# Fitting a nanobody to the strands of amicyanin

How does a binder grip a surface that mixes greasy side chains, charges of both signs and exposed backbone? This site on amicyanin, made largely of β-strands, poses that problem: covering nonpolar groups releases water favourably, but polar groups buried alongside them need new partners. Every structure, gain and loss described here is a computational estimate, with no measurement behind it.

Target sequence: MRLISRRTMLAILAGMSFAPAVAARADTQLHVIEIDKMKFGAAPAEIHVGDTIVWKNIDLVKHTATARDGSFDIDLPRKSQDSMIVKTPGTVEVYCRYHPGMIMTLVVTA

Starting nanobody: QVQLQESGGGLVQPGGSLRLSCAASGFTFSIYVMYWVRQAPEKGLEWVSTIRWQDGETNYKDSVKGRFTVSRDNAKNTLYLQMNSLKPEDAAQYYCATFNYDEPDSEYRGQGTQVTVSS

Predicted complex (target, then binder):
Amino acid sequence: MRLISRRTMLAILAGMSFAPAVAARADTQLHVIEIDKMKFGAAPAEIHVGDTIVWKNIDLVKHTATARDGSFDIDLPRKSQDSMIVKTPGTVEVYCRYHPGMIMTLVVTA
Amino acid sequence: QVQLQESGGGLVQPGGSLRLSCAASGFTFSIYVMYWVRQAPEKGLEWVSTIRWQDGETNYKDSVKGRFTVSRDNAKNTLYLQMNSLKPEDAAQYYCATFNYDEPDSEYRGQGTQVTVSS
Repeated sequence: MRLISRRTMLAILAGMSFAPAVAARADTQLHVIEIDKMKFGAAPAEIHVGDTIVWKNIDLVKHTATARDGSFDIDLPRKSQDSMIVKTPGTVEVYCRYHPGMIMTLVVTA
Repeated sequence: QVQLQESGGGLVQPGGSLRLSCAASGFTFSIYVMYWVRQAPEKGLEWVSTIRWQDGETNYKDSVKGRFTVSRDNAKNTLYLQMNSLKPEDAAQYYCATFNYDEPDSEYRGQGTQVTVSS
């Protein structure tokens, strides 16, 4: 790697470190959010429009993943899982219709 | 015991087509989201496509949209991937998968089927 080491160190190493990650972020991603013990799991750090979210219900009772703004409502029988395509950027609160105190927030970037 | 068994891989020329199948057993296939992942020799696992069980809605990695079609037959407990217009960068071991419903951050995957694209 020789070369112009200062330019190489800043541009090439940063490019090698970030270029694949930037390409991966431009590509559609799949995320998993688990529901266990009457709680939603942690929100993924980076969600983009077009990504897939899989909601995985580990509980022995039914749940939903329901957007407060009405943009989605996913039924989750006990011990089941299903997915959705993220369509709207912004911040959305998600709750369960059967357990309204079960709440989380998703932050979606375009 | 959950079992996923992929088949249908092989050698194809660029622009060719293959249809992969995944026979599933040991769980209630008809209430599980299913997906395909692939792994090329020097790369990690890469998500390819997902299909819902409720309405069959599908999603795809951008580089395969319009070329690959995922489908399922719940009566036969089988997941499919129709791959058209294959490119050298599609060459990989392909796995069907679903998430382990009893353990966090865990999945079930088959042994995979090899897709090779060469001119």

Numbering runs sequentially along each chain and follows no antibody scheme. Each step edits the running best and is compared with it.

## Step 1: F99P

Does F99P favour binding or disfavour it?

Prediction: It strongly disfavours it. In the binder's CDR3 loop, Phe99 lies against target Leu30, Val32, Val54, Lys56 and Gln81, with a backbone hydrogen bond to Gln81. The variant cannot be placed reliably, plausibly because proline covers much less of this patch and restricts the loop. The start remains the running best.

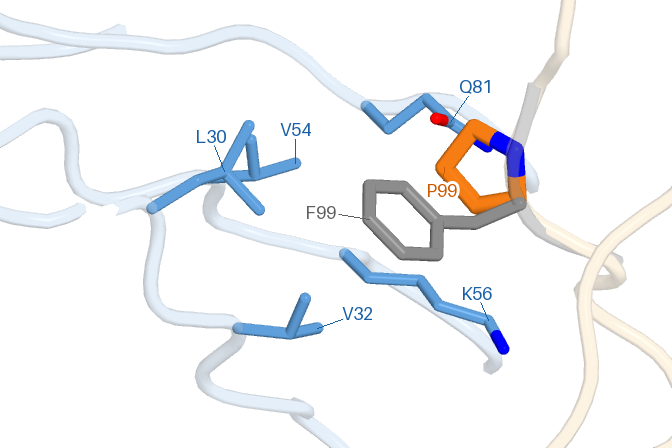
F99P laid onto the earlier pose, with the old side chain gray, the new one orange, and target Leu30, Val32, Val54, Lys56 and Gln81 blue. Each close-up shows one of several predicted models, with close polar atoms joined by dashes; the text counts only contacts that most of the models share.

## Step 2: R52Y/Q54K

In what direction, if any, would R52Y/Q54K move binding?

Prediction: Sharply downward. In CDR2, binder Arg52 forms a salt bridge with target Asp82, and binder Gln54 hydrogen-bonds to the same residue. They also bond to the target backbone at Ser83 and Asp75, respectively. No dependable pose emerges for the variant. Disrupting this network is a likely cause, though neither edit can be blamed individually.

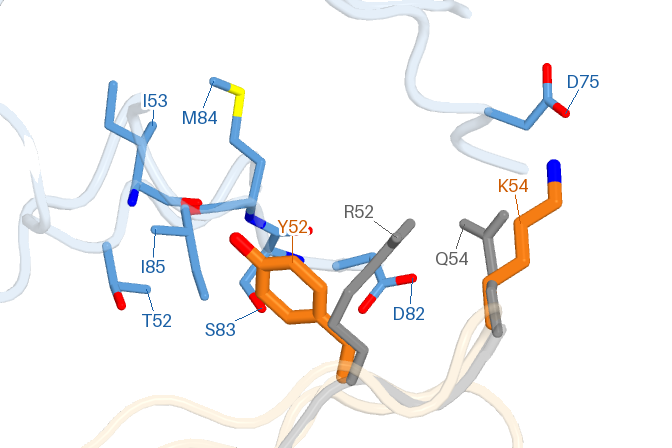
R52Y/Q54K laid onto the earlier pose, near target Asp75, Asp82 and Ser83.

## Step 3: F99P/Y101I

Would dropping F99P/Y101I from the panel mean missing a better binder?

Prediction: Yes, it binds better. Binder Tyr101 only grazes the target, whereas Ile101 rests against target Lys79, Ser80 and Gln81 and makes a backbone hydrogen bond to Lys79. Binder Pro99 touches just Lys56 and Gln81 of the old target patch, while binder Tyr35 now meets target Leu30. Some CDR2 packing against target Pro77 and Asp82 is lost.

Since F99P alone fares badly, Y101I makes the difference in this background, perhaps because a compact, branched side chain lets the proline-containing loop settle closer. Both edits join the running best.

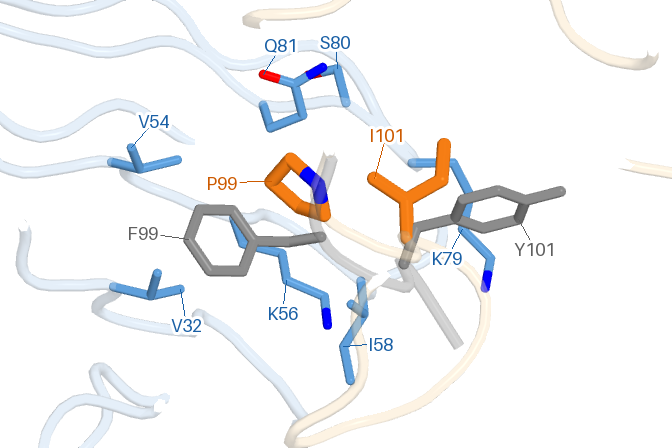
F99P/Y101I with target Lys56, Lys79, Ser80 and Gln81.

## Step 4: Y32F/P99G

Is the Y32F/P99G variant expected to bind more strongly?

Prediction: No, it appears to bind far more weakly. Binder Tyr32, in CDR1, and Pro99 both lean on target Gln81, and the proline also meets target Lys56. The variant has no trustworthy placement. Glycine may loosen the loop, or the missing tyrosine hydroxyl may matter, but the pair does not separate these effects.

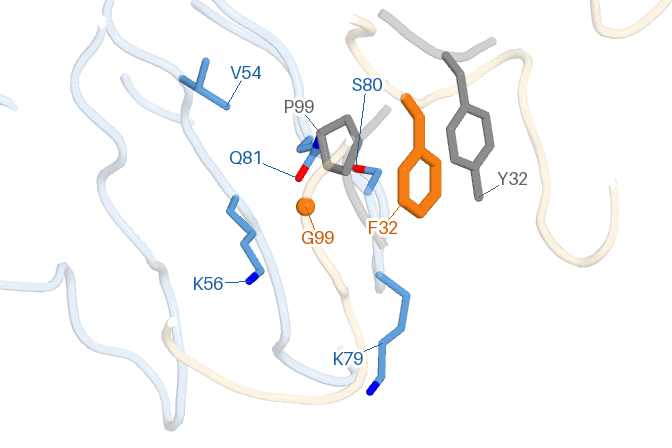
Y32F/P99G with target Val54, Lys56 and Gln81.

## Step 5: V33Q/I101M

Does the V33Q/I101M variant lose affinity for the target?

Prediction: Yes, a great deal. Binder Val33 and Ile101 make backbone hydrogen bonds to target Gln81 and Lys79, respectively, and the isoleucine also packs along that stretch. Swapping these β-branched residues for longer, more flexible ones may unsettle their loops, but without a reliable pose the cause stays open.

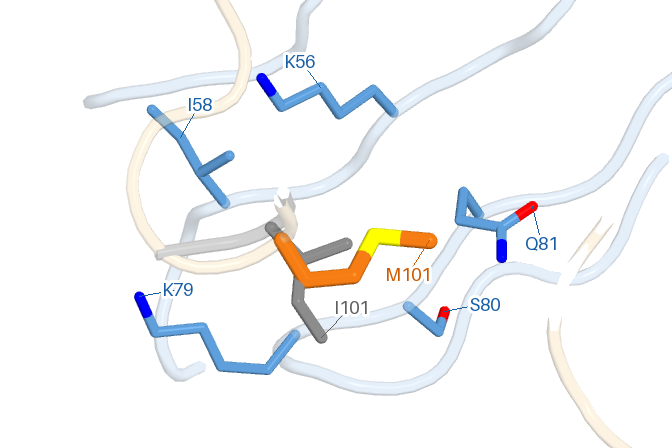
I101M laid onto the earlier pose, near target Lys79, Ser80 and Gln81.

## Step 6: N59Y

Does N59Y favour binding or disfavour it?

Prediction: It heavily disfavours it. Binder Asn59, in CDR2, hydrogen-bonds to target Thr52 and the backbone of target Gly50 while touching Ile85. The tyrosine variant finds no convincing fit. A long aromatic side chain probably cannot reproduce the bonds of a short amide.

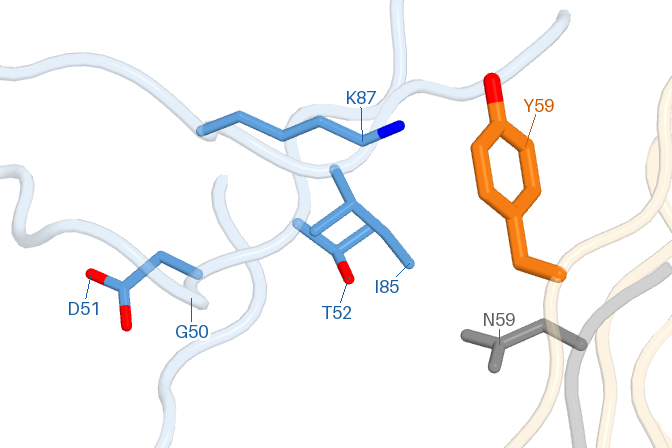
N59Y with target Gly50, Thr52 and Ile85.

## Step 7: V33T

Which way, if at all, would V33T move binding?

Prediction: Steeply downward. Threonine has nearly the shape of binder Val33 but trades a methyl for a hydroxyl, and the modelled complex becomes uncertain. The valine's backbone bond to target Gln81 does not explain this, since threonine could make it too. The position may need a nonpolar side chain.

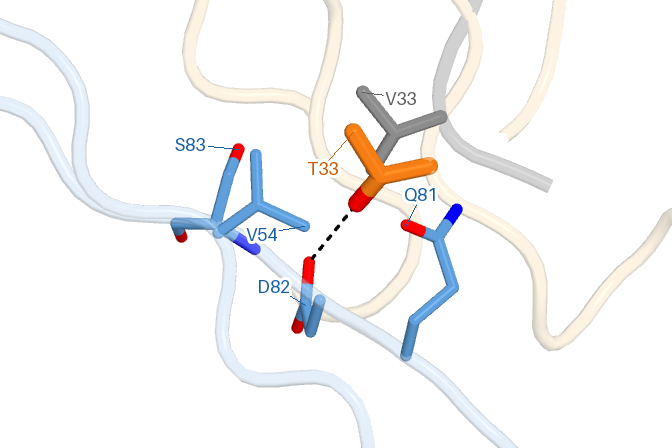
V33T with target Val54, Gln81, Asp82 and Ser83.

## Step 8: T50R

Would leaving out T50R mean missing a better binder?

Prediction: No, binding declines severely. Binder Thr50, in CDR2, sits against target Leu30. Arginine would bring bulk and charge to that nonpolar contact, which may be why the variant has no clear binding arrangement.

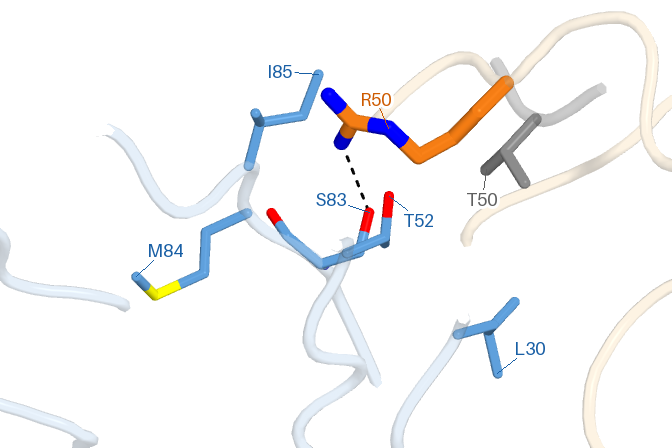
T50R with target Leu30, Thr52 and Ile85.

## Step 9: Y32R

Is the Y32R variant expected to bind more strongly?

Prediction: No, much more weakly. Binder Tyr32 lies against target Gln81, and no credible pose shows what arginine does in its place. A flexible, charged chain is presumably a poor substitute for the flat ring.

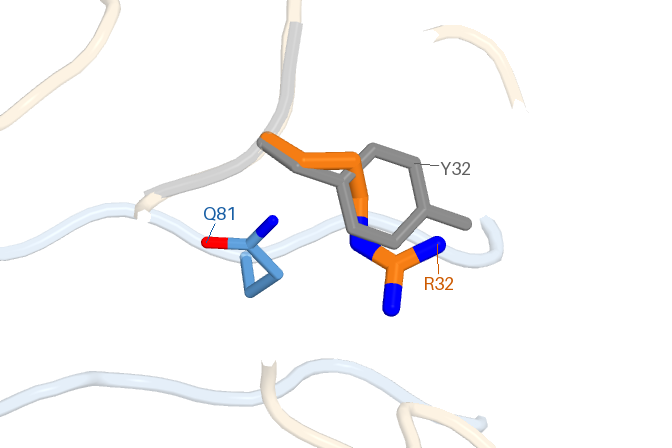
Y32R laid onto the earlier pose, beside target Gln81.

## Step 10: V33Q

Does the V33Q variant lose affinity?

Prediction: Yes, the loss is large. Binder Val33 holds its backbone within bonding distance of target Gln81, where a longer, polar side chain may not fit. The variant's placement is again unreliable. V33Q is thus enough to produce a loss like that in step 5, leaving the effect of I101M unknown.

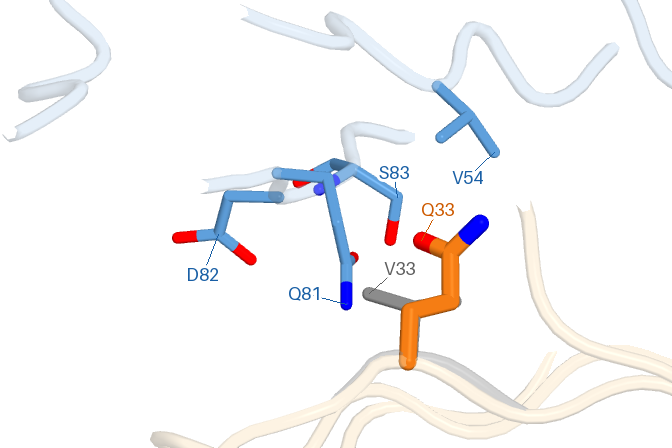
V33Q laid onto the earlier pose, near target Val54, Gln81 and Asp82.

## Step 11: N59R

Does N59R favour binding or work against it?

Prediction: It works strongly against it. Arginine can donate hydrogen bonds, but it probably overshoots target Gly50 and Thr52, the partners of binder Asn59, and its side chain cannot accept a bond as an amide can. Its own contacts cannot be assigned with confidence.

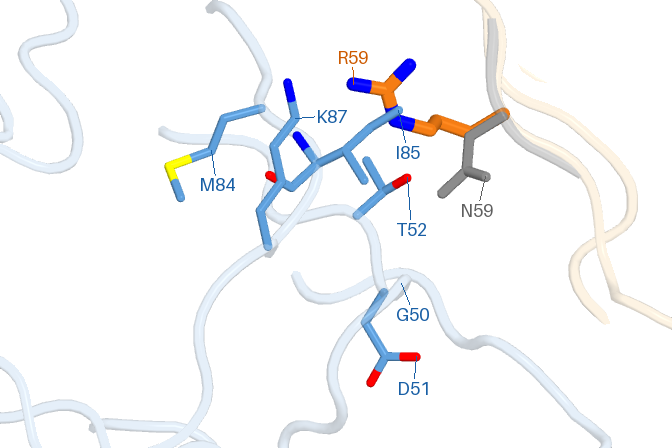
N59R laid onto the earlier pose, near target Gly50, Thr52 and Lys87.

## Step 12: N59W

In what direction, if any, would N59W move binding?

Prediction: Far downward. Tryptophan could offer target Ile85 more surface than binder Asn59 does, but it removes the amide that bonds to target Gly50 and Thr52. No well-defined complex results, suggesting that bulk is no replacement for those bonds.

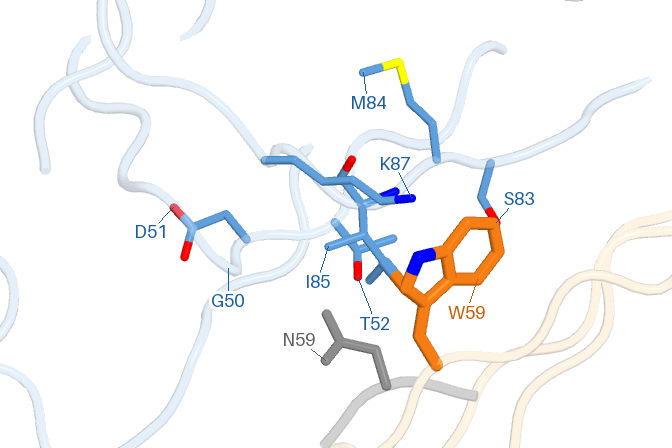
N59W with target Gly50, Thr52, Met84 and Ile85.

## Step 13: N59V

Would a panel without N59V miss a better binder?

Prediction: No, binding falls sharply. Valine is close to binder Asn59 in size, yet it too leaves the pose in doubt. Its side chain cannot hydrogen-bond to target Gly50 or Thr52, so loss of the amide explains the results here better than crowding alone.

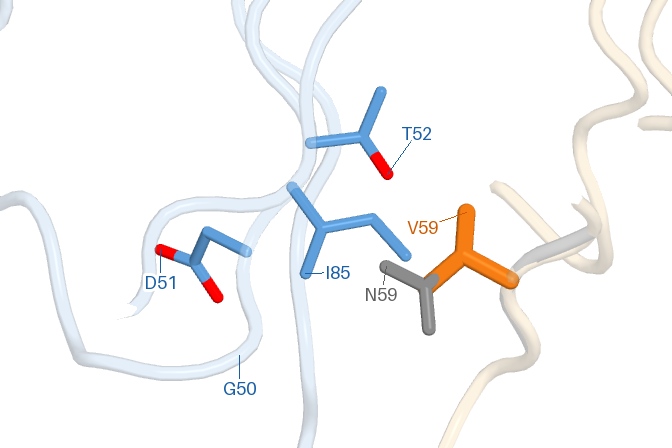
N59V laid onto the earlier pose, near target Gly50, Thr52 and Ile85.

## Step 14: V33S

Is the V33S variant expected to bind more strongly?

Prediction: No, it appears far weaker. Serine is unlikely to crowd the backbone bond between binder Val33 and target Gln81, but it gives no dependable pose either. Threonine, glutamine and serine differ in size and are all polar, which suggests that valine's nonpolar character matters, whether for the interface or for the shape of CDR1.

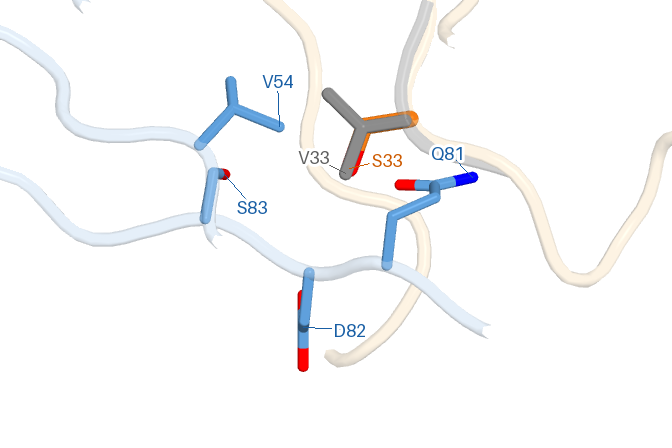
V33S laid onto the earlier pose, near target Val54, Gln81 and Asp82.

## Step 15: S106K

Does the S106K variant lose affinity for the target?

Prediction: No, it gains a great deal. In CDR3, binder Ser106 makes a backbone hydrogen bond to target Lys56, and Lys106 keeps it, so the local contact does not explain the gain. The pose shifts, however: binder Thr50 now meets target Thr52, binder Arg52 regains its packing against target Asp82, and binder Trp53 makes a backbone bond to that aspartate. The benefit may therefore be indirect, through better seating of CDR2. S106K joins the running best.

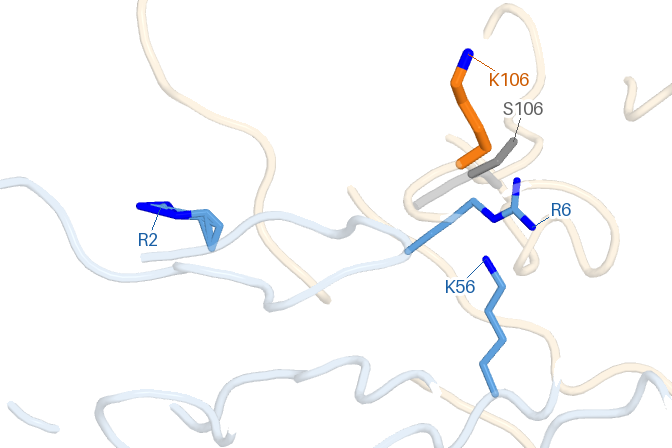
S106K with target Arg2, Arg6 and Lys56.

## Step 16: N59Y

With S106K in place, does N59Y favour binding or disfavour it?

Prediction: It again strongly disfavours it. This time there is a pose to inspect, a shifted one in which binder Tyr59 lies against target Ser83, Met84 and Ile85 and the hydrogen bonds to target Gly50 and Thr52 are gone. Binder Trp47 gains contact with target Thr52, but binder Glu57 leaves target Ile85 and binder Tyr60 loses a backbone bond to target Thr28. The added packing apparently cannot repay these losses, and the binder keeps Asn59.

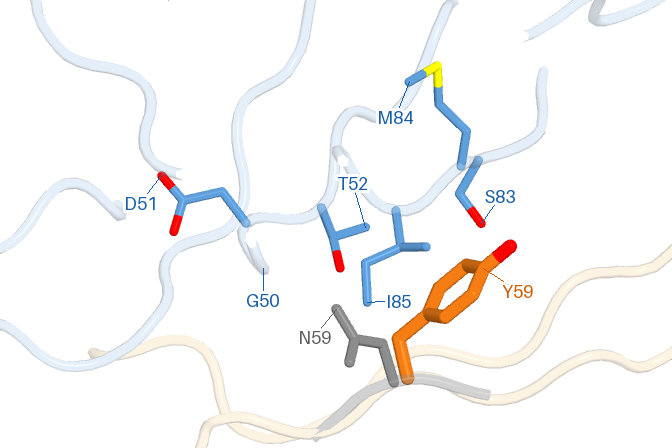
N59Y with target Gly50, Thr52, Ser83, Met84 and Ile85.

## Step 17: D105G

Which way, if at all, would D105G move binding?

Prediction: Upward. Binder Asp105, in CDR3, makes a backbone hydrogen bond to target Glu34, but also puts two negative charges close together. Gly105 keeps the bond and removes the carboxylate. Relief of repulsion is the likely reason, although glycine's backbone freedom may also help. D105G joins the running best.

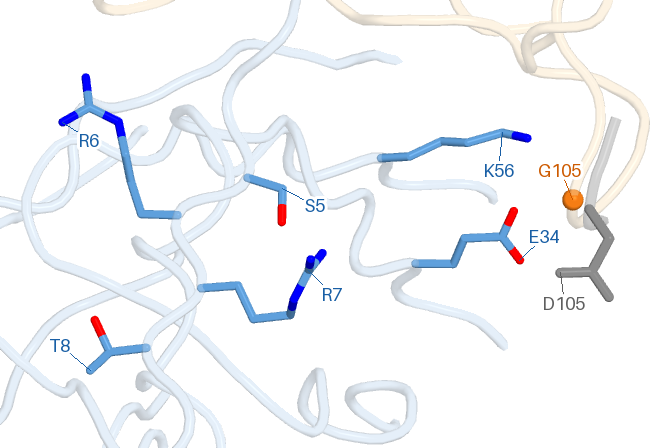
D105G with target Arg6, Glu34 and Lys56.

## Which design ranks highest?

The overall best carries F99P/Y101I/D105G/S106K. It is predicted to bind far better than the start, and its interface is modelled with confidence.

Final nanobody: QVQLQESGGGLVQPGGSLRLSCAASGFTFSIYVMYWVRQAPEKGLEWVSTIRWQDGETNYKDSVKGRFTVSRDNAKNTLYLQMNSLKPEDAAQYYCATPNIDEPGKEYRGQGTQVTVSS

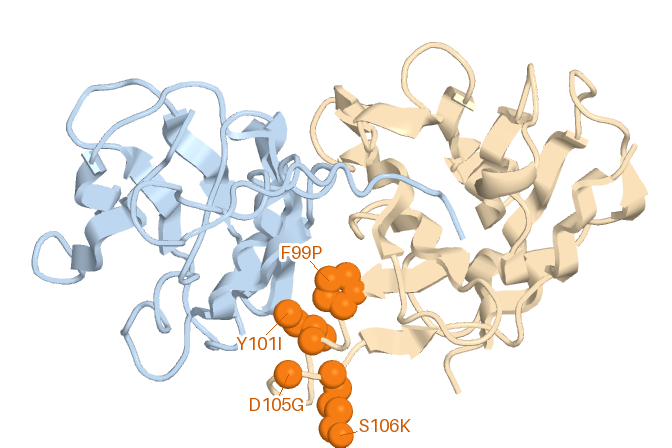
The whole final complex, with the target pale blue, the binder pale orange and the side chains that differ from the start as orange spheres.

## What does this target want from a binder?

The predictions favour precise polar contacts from CDR2. Binder Arg52 supplies a positive charge and Gln54 an amide for target Asp82, while the short amide of binder Asn59 suits target Gly50 and Thr52. In CDR1 they favour aromatic Tyr32 and small, nonpolar Val33 beside target Gln81. Binder Trp47 and compact Thr50 pack around target Thr52.

In CDR3, they favour Pro99 accompanied by Ile101, packed against target Lys56 and the stretch from Lys79 to Gln81. Glycine at binder position 105 keeps a backbone bond without repulsion, and lysine at 106 is preferred for less certain reasons.

They argue against polar replacements at binder position 33, arginine at 32 or 50, proline at 99 on its own, and an acid beside target Glu34. They also warn against trading the hydrogen bonds of binder Asn59 for bulk, charge or nonpolar surface.